Engineer: The target is a calponin-homology (CH) domain-containing protein from Bilateria.

Target sequence: MEVNKTVLCESLIIWLQTFNTTAACKNAQDLTTGVAMAQALHQIDPTWFSESWQSRIKEDVGDNWRLKMNNLKKVLQMMVDYYNEVLAQQISDFPLPDLVQLAEHSDPVELGRLLQLILGCAVKCERKQEYVQIIMTLEESVQHVVMTAIQELMSREMMAQFGVEPLGDVELQLKKALEEMTELMAQKEELAQRCQELDIQIEL

Starting minibinder sequence: SDEEEREALARFFEIAFGQSDALARNAERRDDLERMERIAGLMDQAHRLYIRAFGDDFSLPFLLFRNQKREFLRAIEERRQ

Predicted structure:
Amino acid sequence: MEVNKTVLCESLIIWLQTFNTTAACKNAQDLTTGVAMAQALHQIDPTWFSESWQSRIKEDVGDNWRLKMNNLKKVLQMMVDYYNEVLAQQISDFPLPDLVQLAEHSDPVELGRLLQLILGCAVKCERKQEYVQIIMTLEESVQHVVMTAIQELMSREMMAQFGVEPLGDVELQLKKALEEMTELMAQKEELAQRCQELDIQIEL
Amino acid sequence: SDEEEREALARFFEIAFGQSDALARNAERRDDLERMERIAGLMDQAHRLYIRAFGDDFSLPFLLFRNQKREFLRAIEERRQ
């Protein structure tokens, strides 16, 4: 089921609002300056998205779309470099946002693409456990959209394993593996119960 | 060690979740409702086993799996109508 691009953008804005930004991030227009996104990236990985890098993002750009575009270019480029050099993940096949369309028209489709890349940084960075837990605090409908966006980013890494293989064998393998795990957990529980009984006998 | 056991268990579920998603996508592409319902049963079993093993300690692979399961169950319900 395909996610509506406007719903995606709205959900990712709600996700971005979980960061402690000083820049406004109420709507798409607020985010077109790039300032709030740069603040979020600094929180995600302050070693890479350093204060020095953040200082290059102009905070006072008003409605000047060319200044906004310059900020957005710096944000996008630093993220692309982060994916390639820190995350070791190639994103060349992922559609990169049209920054002119975003800066000039606050296009929610292009903003959503940019925010999706920031989301990918958050769930793959060193602090990923914290950001995964934050996603769980979101309203269920928003959480679903956010998780689907993460899945889209990661789908290329998984597709090669399950290409043209005969899936009948995979179904049987999965069924057997789940049955074996069920049995192993039952055995572990029974042994734990027996140990508890023996501990009680020793104390008496 | 307990850390090694926990990592091995996490890898087991990551593989099981991936297999269940591949099976689900294939069954849905073939419009095979009977197989879709069988795969949903396997996903439910994997879901319950994960909770039994990790409780509230939700990993990213589990969250992706749960989202995929929700979408798949919705697809089954749509085909029943």

Every structure and effect discussed here is computed rather than measured, with outcomes resting on how a structure prediction model rates the interface.

Engineer: The first round changes the binder's G18→K. In helix 1, that glycine only grazes the target's F162. What happens?

Analyst: Predicted binding is unchanged, so the starting design remains the reference. The lysine lies against the target's M158, but that contact appears to add little.

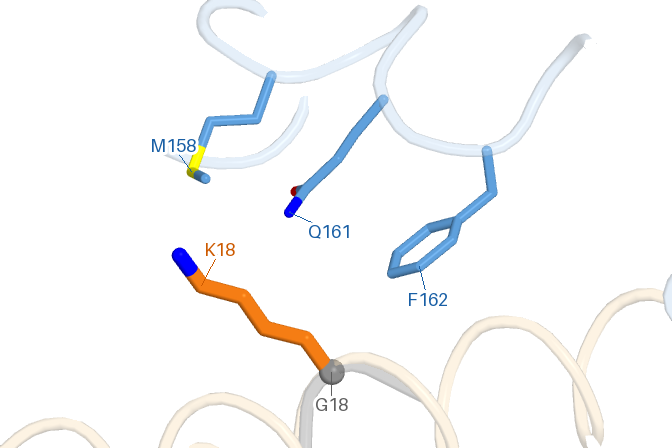
G18→K near the target's M158, Q161 and F162, with the old side chain gray, the new one orange and target residues blue. Only one of the repeated predictions is pictured each time, with dashes for its possible hydrogen bonds; the text counts only contacts that most of the models share.

Engineer: What about Q68→N in helix 3, where the glutamine rests against the target's Q151?

Analyst: The calculation is indifferent, and Q68 stays. The shorter amide hydrogen-bonds to Q151, while the binder's L60 loses the target's M154. The gain and loss may offset each other.

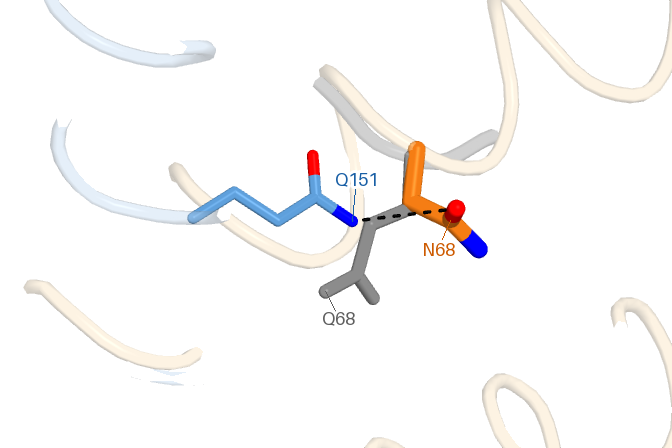
Q68→N beside the target's Q151.

Engineer: Next is D21→Y in helix 1. The aspartate has no lasting contact with the target.

Analyst: Predicted binding stays level, and the change is not kept. The ring reaches the target's M158. Aromatic rings often pair well with methionine, but as with K18, touching this one brings no evident benefit.

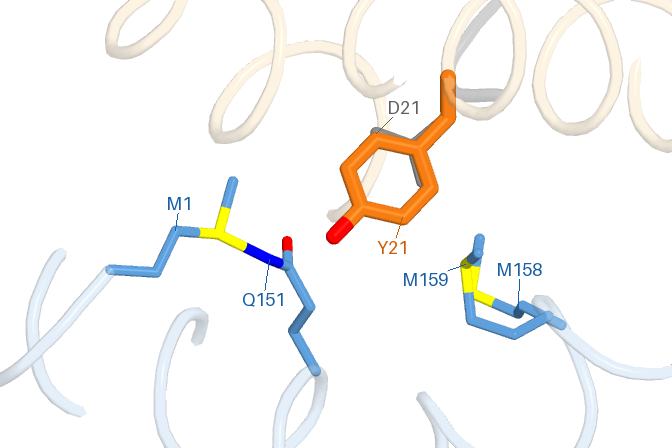
D21→Y with the target's Q151, M158 and M159.

Engineer: And I39→V in helix 2? The isoleucine sits against the target's E171.

Analyst: It is neither favored nor disfavored by the calculation, so the reference stands. Valine, one carbon smaller, no longer holds E171, and the binder's L60 again leaves M154. Neither contact seems essential.

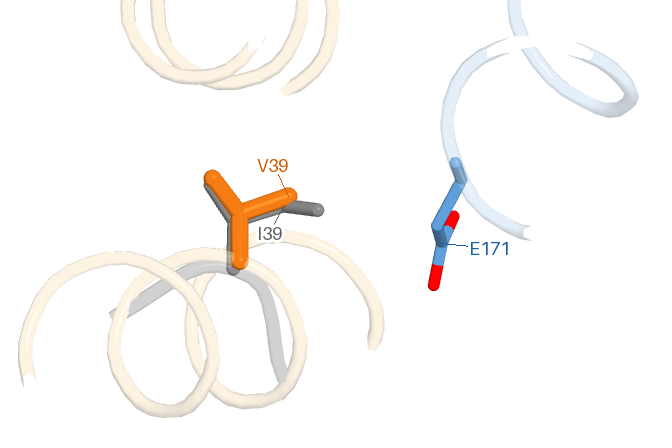
I39→V near the target's E171.

Engineer: This round combines G18→L, L42→E, A53→Y and N67→H. On the target, G18 brushes F162, L42 lies against L174, K175 and L178, and A53 grazes M185. N67 hydrogen-bonds to H144 and T148 and touches M147.

Analyst: Together they leave predicted binding unchanged, and none is adopted. L18 meets M158, Y53 meets M185, and H67 rests on H144 and M147, keeping the bond to H144. E42 gives up leucine's packing and puts a negative charge near the target's E171. The binder's A22, L60 and L63 also lose contacts. Added packing may be masking a cost at 42, but the effects can't be separated.

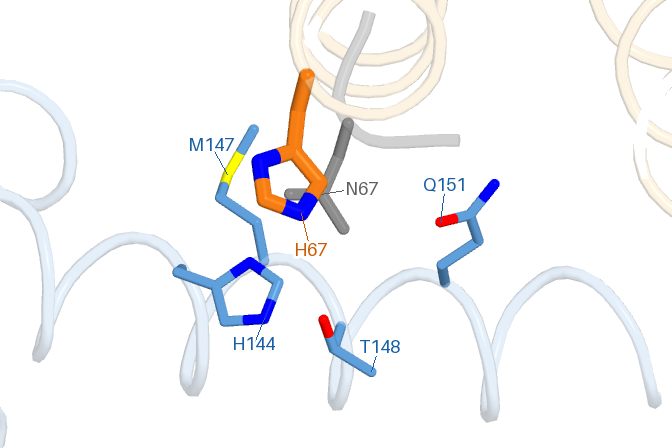
N67→H with the target's H144, M147, T148 and Q151.

Engineer: Now G18→K is paired with N26→Q. In helix 1, the glycine skims the target's F162 and the asparagine touches L167.

Analyst: Again there is no predicted shift, and the reference holds. Q26 keeps the L167 contact, while K18 finds no stable partner this time. The binder's R35 gains a salt bridge to the target's E171, which may be worth little when exposed to water.

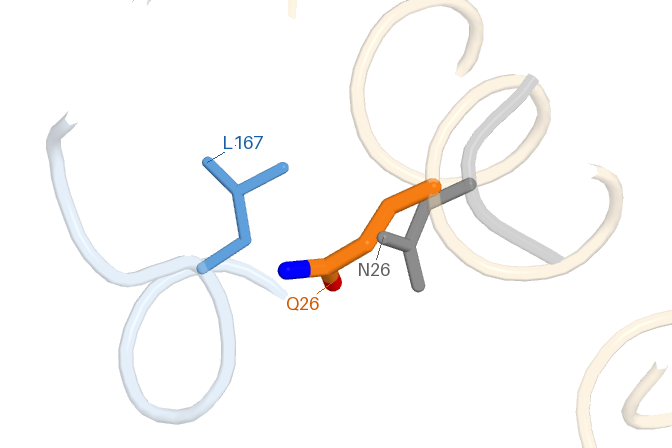
N26→Q beside the target's L167.

Engineer: How about L23→N with R35→Q? L23 contacts the target's L167, V170 and E171, and R35 only just reaches E171.

Analyst: The pair is neutral in the calculation and is set aside. N23 still touches V170 and E171, and Q35 hydrogen-bonds to E171. The binder's A22, N26 and L63 lose contacts with F162, L167 and M147, respectively. Position 23 apparently need not be leucine, at least alongside Q35.

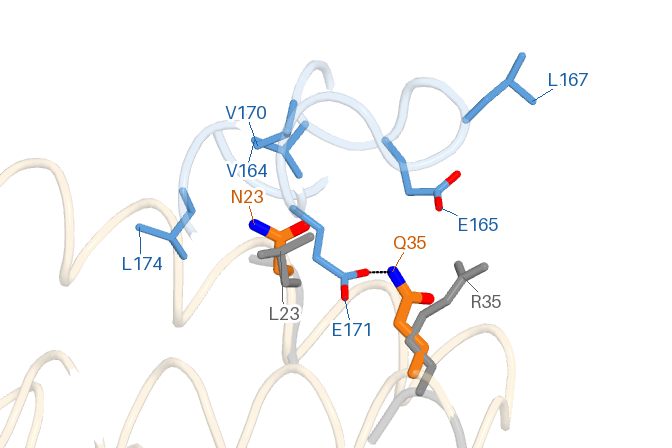
L23→N and R35→Q near the target's L167, V170, E171 and L174.

Engineer: Take E5→D, F12→L, L23→T and L63→F together. E5 forms a salt bridge with the target's K188, and F12 sits against A177, L178 and M181. L23 touches L167, V170 and E171, and L63 touches M136 and M147.

Analyst: Predicted binding is greatly reduced, and the set is dropped. The model can't place the binder reliably, so there are no new contacts to interpret. Losing the ring at 12 or crowding the methionines at 63 could be responsible, but no single change can be blamed.

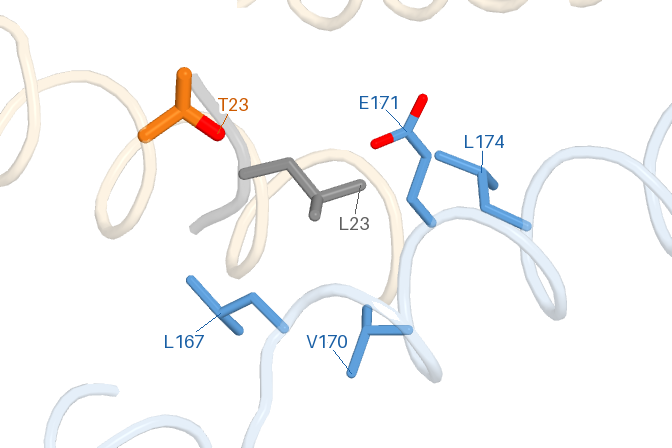
L23→T, with the variant laid onto the earlier design's pose, near the target's L167, V170, E171 and L174.

Engineer: What does E5→D do alone, given the glutamate's salt bridge to the target's K188?

Analyst: Predicted binding is unchanged, and E5 stays. The shorter aspartate loses K188, and the binder's Q45 loses its hydrogen bond to T182. The bridge looks dispensable, and this change alone does not account for the previous round.

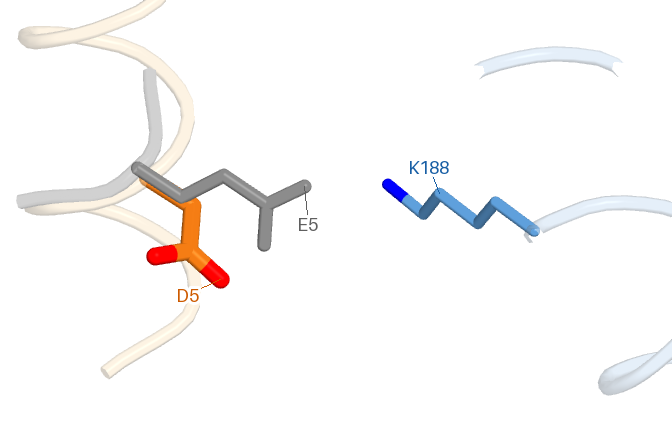
E5→D near the target's K188.

Engineer: Next, D21→Y and Q68→N come together. D21 has no regular partner, and Q68 leans on the target's Q151.

Analyst: Predicted binding is improved, and this becomes the reference. Y21 now lies against Q151 rather than M158, while N68 both touches Q151 and hydrogen-bonds to it. The binder's L60 loses M154 and L63 loses M147. Each change was neutral alone, so they seem to cooperate, perhaps because the shorter amide leaves room for the ring beside Q151.

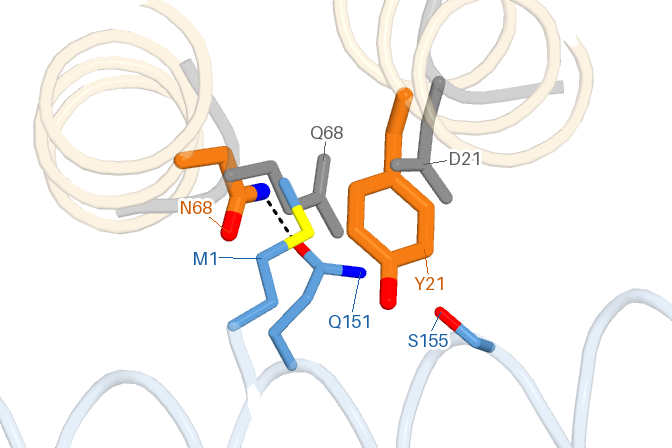
Q68→N and D21→Y with the target's M1, Q151 and S155.

Engineer: On that reference, what about N67→H alone? The asparagine bonds to the target's H144 and T148 and touches M147.

Analyst: It makes no appreciable difference to the prediction and is not carried forward. Histidine rests against H144 and M147 and hydrogen-bonds to T148. Trading a hydrogen bond for ring packing looks like an even exchange.

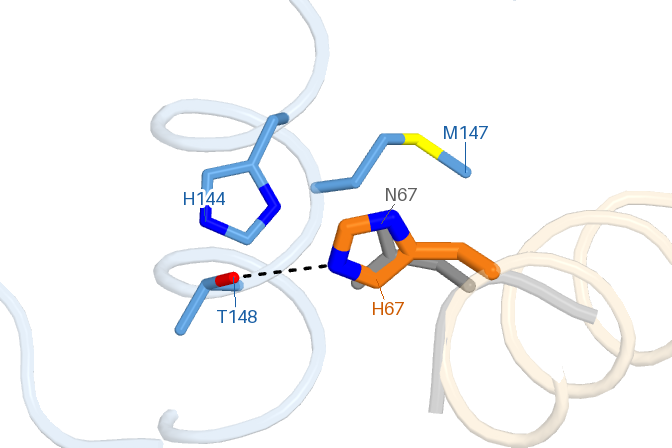
N67→H with the target's H144, M147 and T148.

Engineer: Then L60→F in helix 3, where leucine nestles against the target's V123 and V132?

Analyst: That is predicted to destabilize the complex, so leucine stays. The ring keeps both valines and reaches M147 and I150, but the binder's L64 loses Q151. The extra bulk probably disturbs how the helix sits, so more contacts need not mean a better fit.

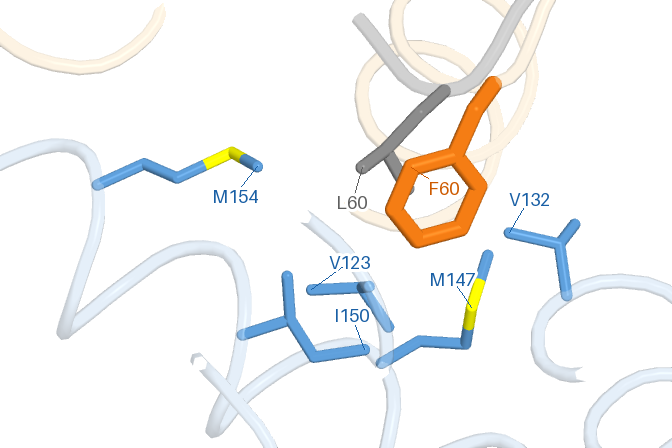
L60→F among the target's V123, V132, M147, I150 and M154.

Engineer: What about R30→E in helix 1? The arginine makes no consistent contact with the target.

Analyst: It is favored by the calculation and joins the reference. The glutamate makes no consistent contact either, so the interface doesn't explain the gain. An effect on the binder's own charge balance is possible, but that is a guess.

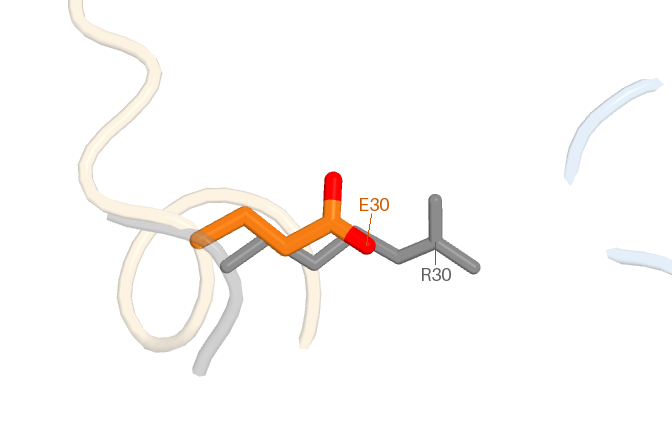
R30→E, with no target residue close enough to be drawn.

Engineer: This round has L9→Y, G18→K, L23→V and N67→H. L9 touches the target's M181, G18 has no steady partner, and L23 touches V170 and E171. N67 still bonds to H144 and T148 and contacts M147.

Analyst: The combination is predicted to stabilize the complex, and all four enter the reference. Y9 spans M181 and M185, K18 stays free, and V23 keeps leucine's partners. H67 lies against H144 and M147 and bonds to T148. The binder's Q19 also gains L174, and R35 bridges to E171. A ring across the methionines is a plausible contributor, since K18 and H67 were neutral alone on earlier references, but neither Y9 nor V23 is isolated.

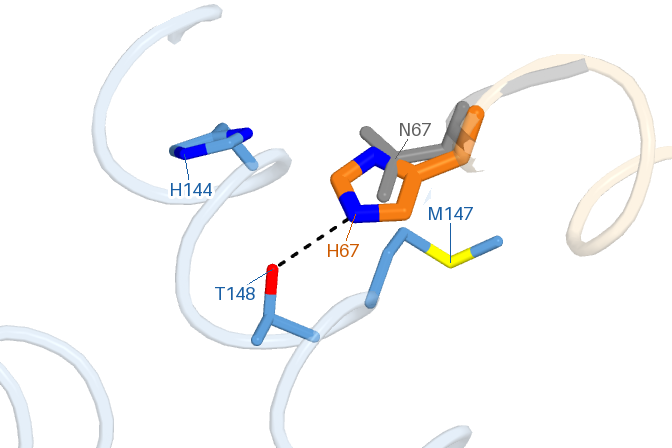
N67→H, one of this round's changes, with the target's H144, M147 and T148.

Engineer: Now S20→G with L60→F. The serine, in helix 1, skims the target's L174, and L60 sits on V123 and V132.

Analyst: The calculation strongly disfavors the pair, and the reference is kept. The binder shifts, with F60 contacting V123, K128, Y131, V132, I135 and I150, and G20 grazing V170. The backbone of the binder's A53 gains a hydrogen bond to K188, but E5 loses K188, Y9 loses M185 and F12 loses L178. F60 was already disfavored alone, and glycine may add to the cost by loosening the helix.

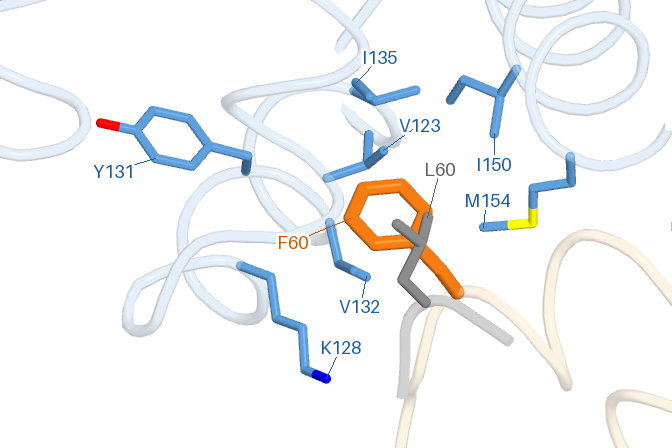
L60→F with the target's V123, K128, Y131, V132, I135 and I150.

Engineer: And H67→R? The histidine rests on the target's H144 and M147 and bonds to T148.

Analyst: Predicted binding is reduced, so histidine remains. Arginine hydrogen-bonds to H144 and T148 and touches M147, much as asparagine did, and the binder's A22 gains M158. However, the binder's E71 loses its hold on H144, and N68 no longer packs against Q151. The long, charged side chain likely unsettles its neighbors.

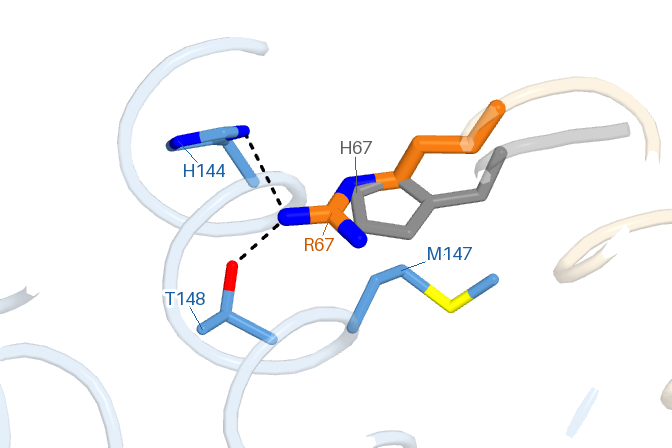
H67→R with the target's H144, M147 and T148.

Engineer: What about E5→W with H67→L? E5 lies along the target's K188 and forms a salt bridge with it, and H67 contacts H144, M147 and T148.

Analyst: They are predicted to destabilize the complex severely, and neither is kept. W5 touches K188 without the charge pairing. L67 touches H144 and M147 but can't hydrogen-bond to T148. The binder's E71 stops packing against H144, while Y21 gains S155 and M158. Since D5 shed the salt bridge at no predicted cost, lost polarity at 67 is a reasonable suspect, though tryptophan's bulk could also matter.

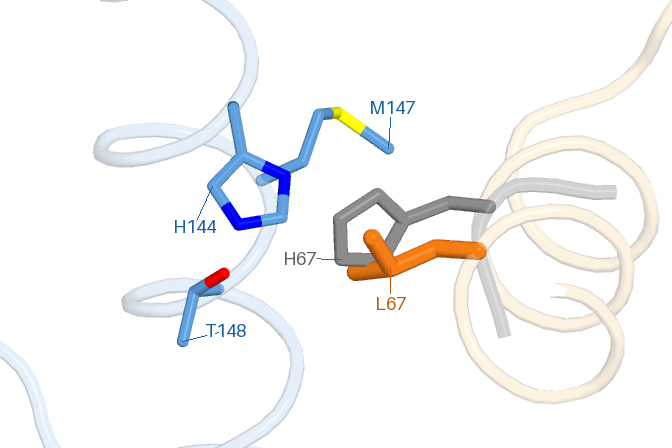
H67→L with the target's H144, M147 and T148.

Engineer: And L64→A in helix 3, where leucine fits against the target's M147, I150 and Q151?

Analyst: Predicted binding is sharply reduced, and leucine stays. Alanine touches only M154, and the binder's L60 picks up I150. A methyl group probably can't fill the hydrophobic space that leucine occupied.

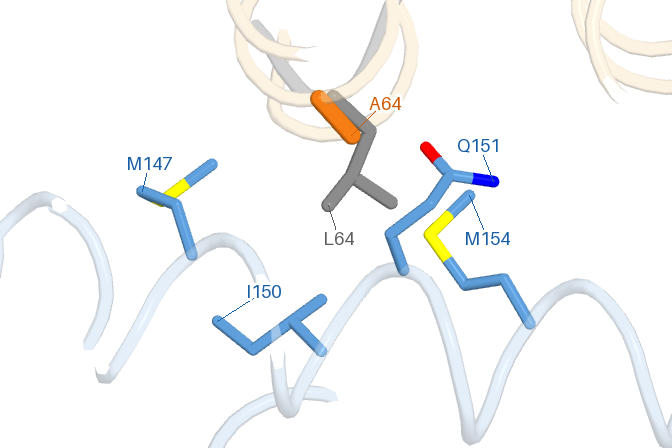
L64→A with the target's M147, I150, Q151 and M154.

Engineer: Which design comes out best overall?

Analyst: The reference carrying L9→Y, G18→K, D21→Y, L23→V, R30→E, N67→H and Q68→N. Its predicted binding is greatly improved over the start, and its interface is modelled with confidence.

Final sequence: SDEEEREAYARFFEIAFKQSYAVARNAEREDDLERMERIAGLMDQAHRLYIRAFGDDFSLPFLLFRHNKREFLRAIEERRQ

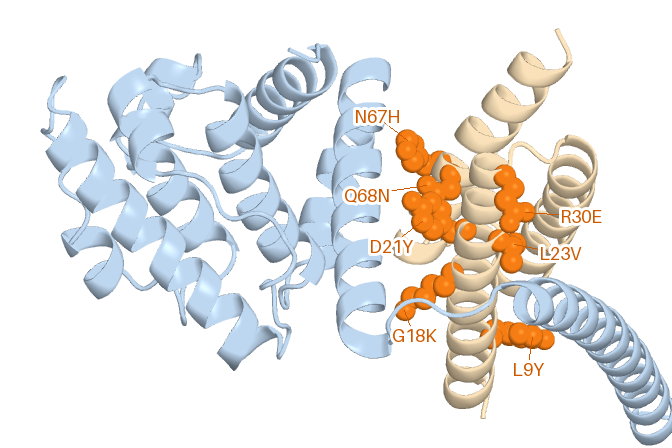
The whole final complex, with the target pale blue, the binder pale orange and side chains that differ from the start as orange spheres.

Engineer: So what does this target want from a binder?

Analyst: The predictions favor well-fitted leucines on helix 3: L64 against the target's M147, I150 and Q151, and L60 against V123 and V132. Beside them, they favor a compact hydrogen-bonding residue at 67, asparagine or histidine, facing H144 and T148. They also favor Y21 and N68 as a pair around the target's Q151.

Along the target's L174 to M185, the favored design lays Y9, F12, F13, L42 and L49 against a largely hydrophobic face, though their individual worth is not established. E30 is favored without an evident contact, while positions 18 and 39 and the salt bridge from E5 appear forgiving.

The predictions argue against shrinking 64 to alanine, enlarging 60 to phenylalanine, or putting arginine at 67. Leucine at 67 and tryptophan at 5 are disfavored at least together.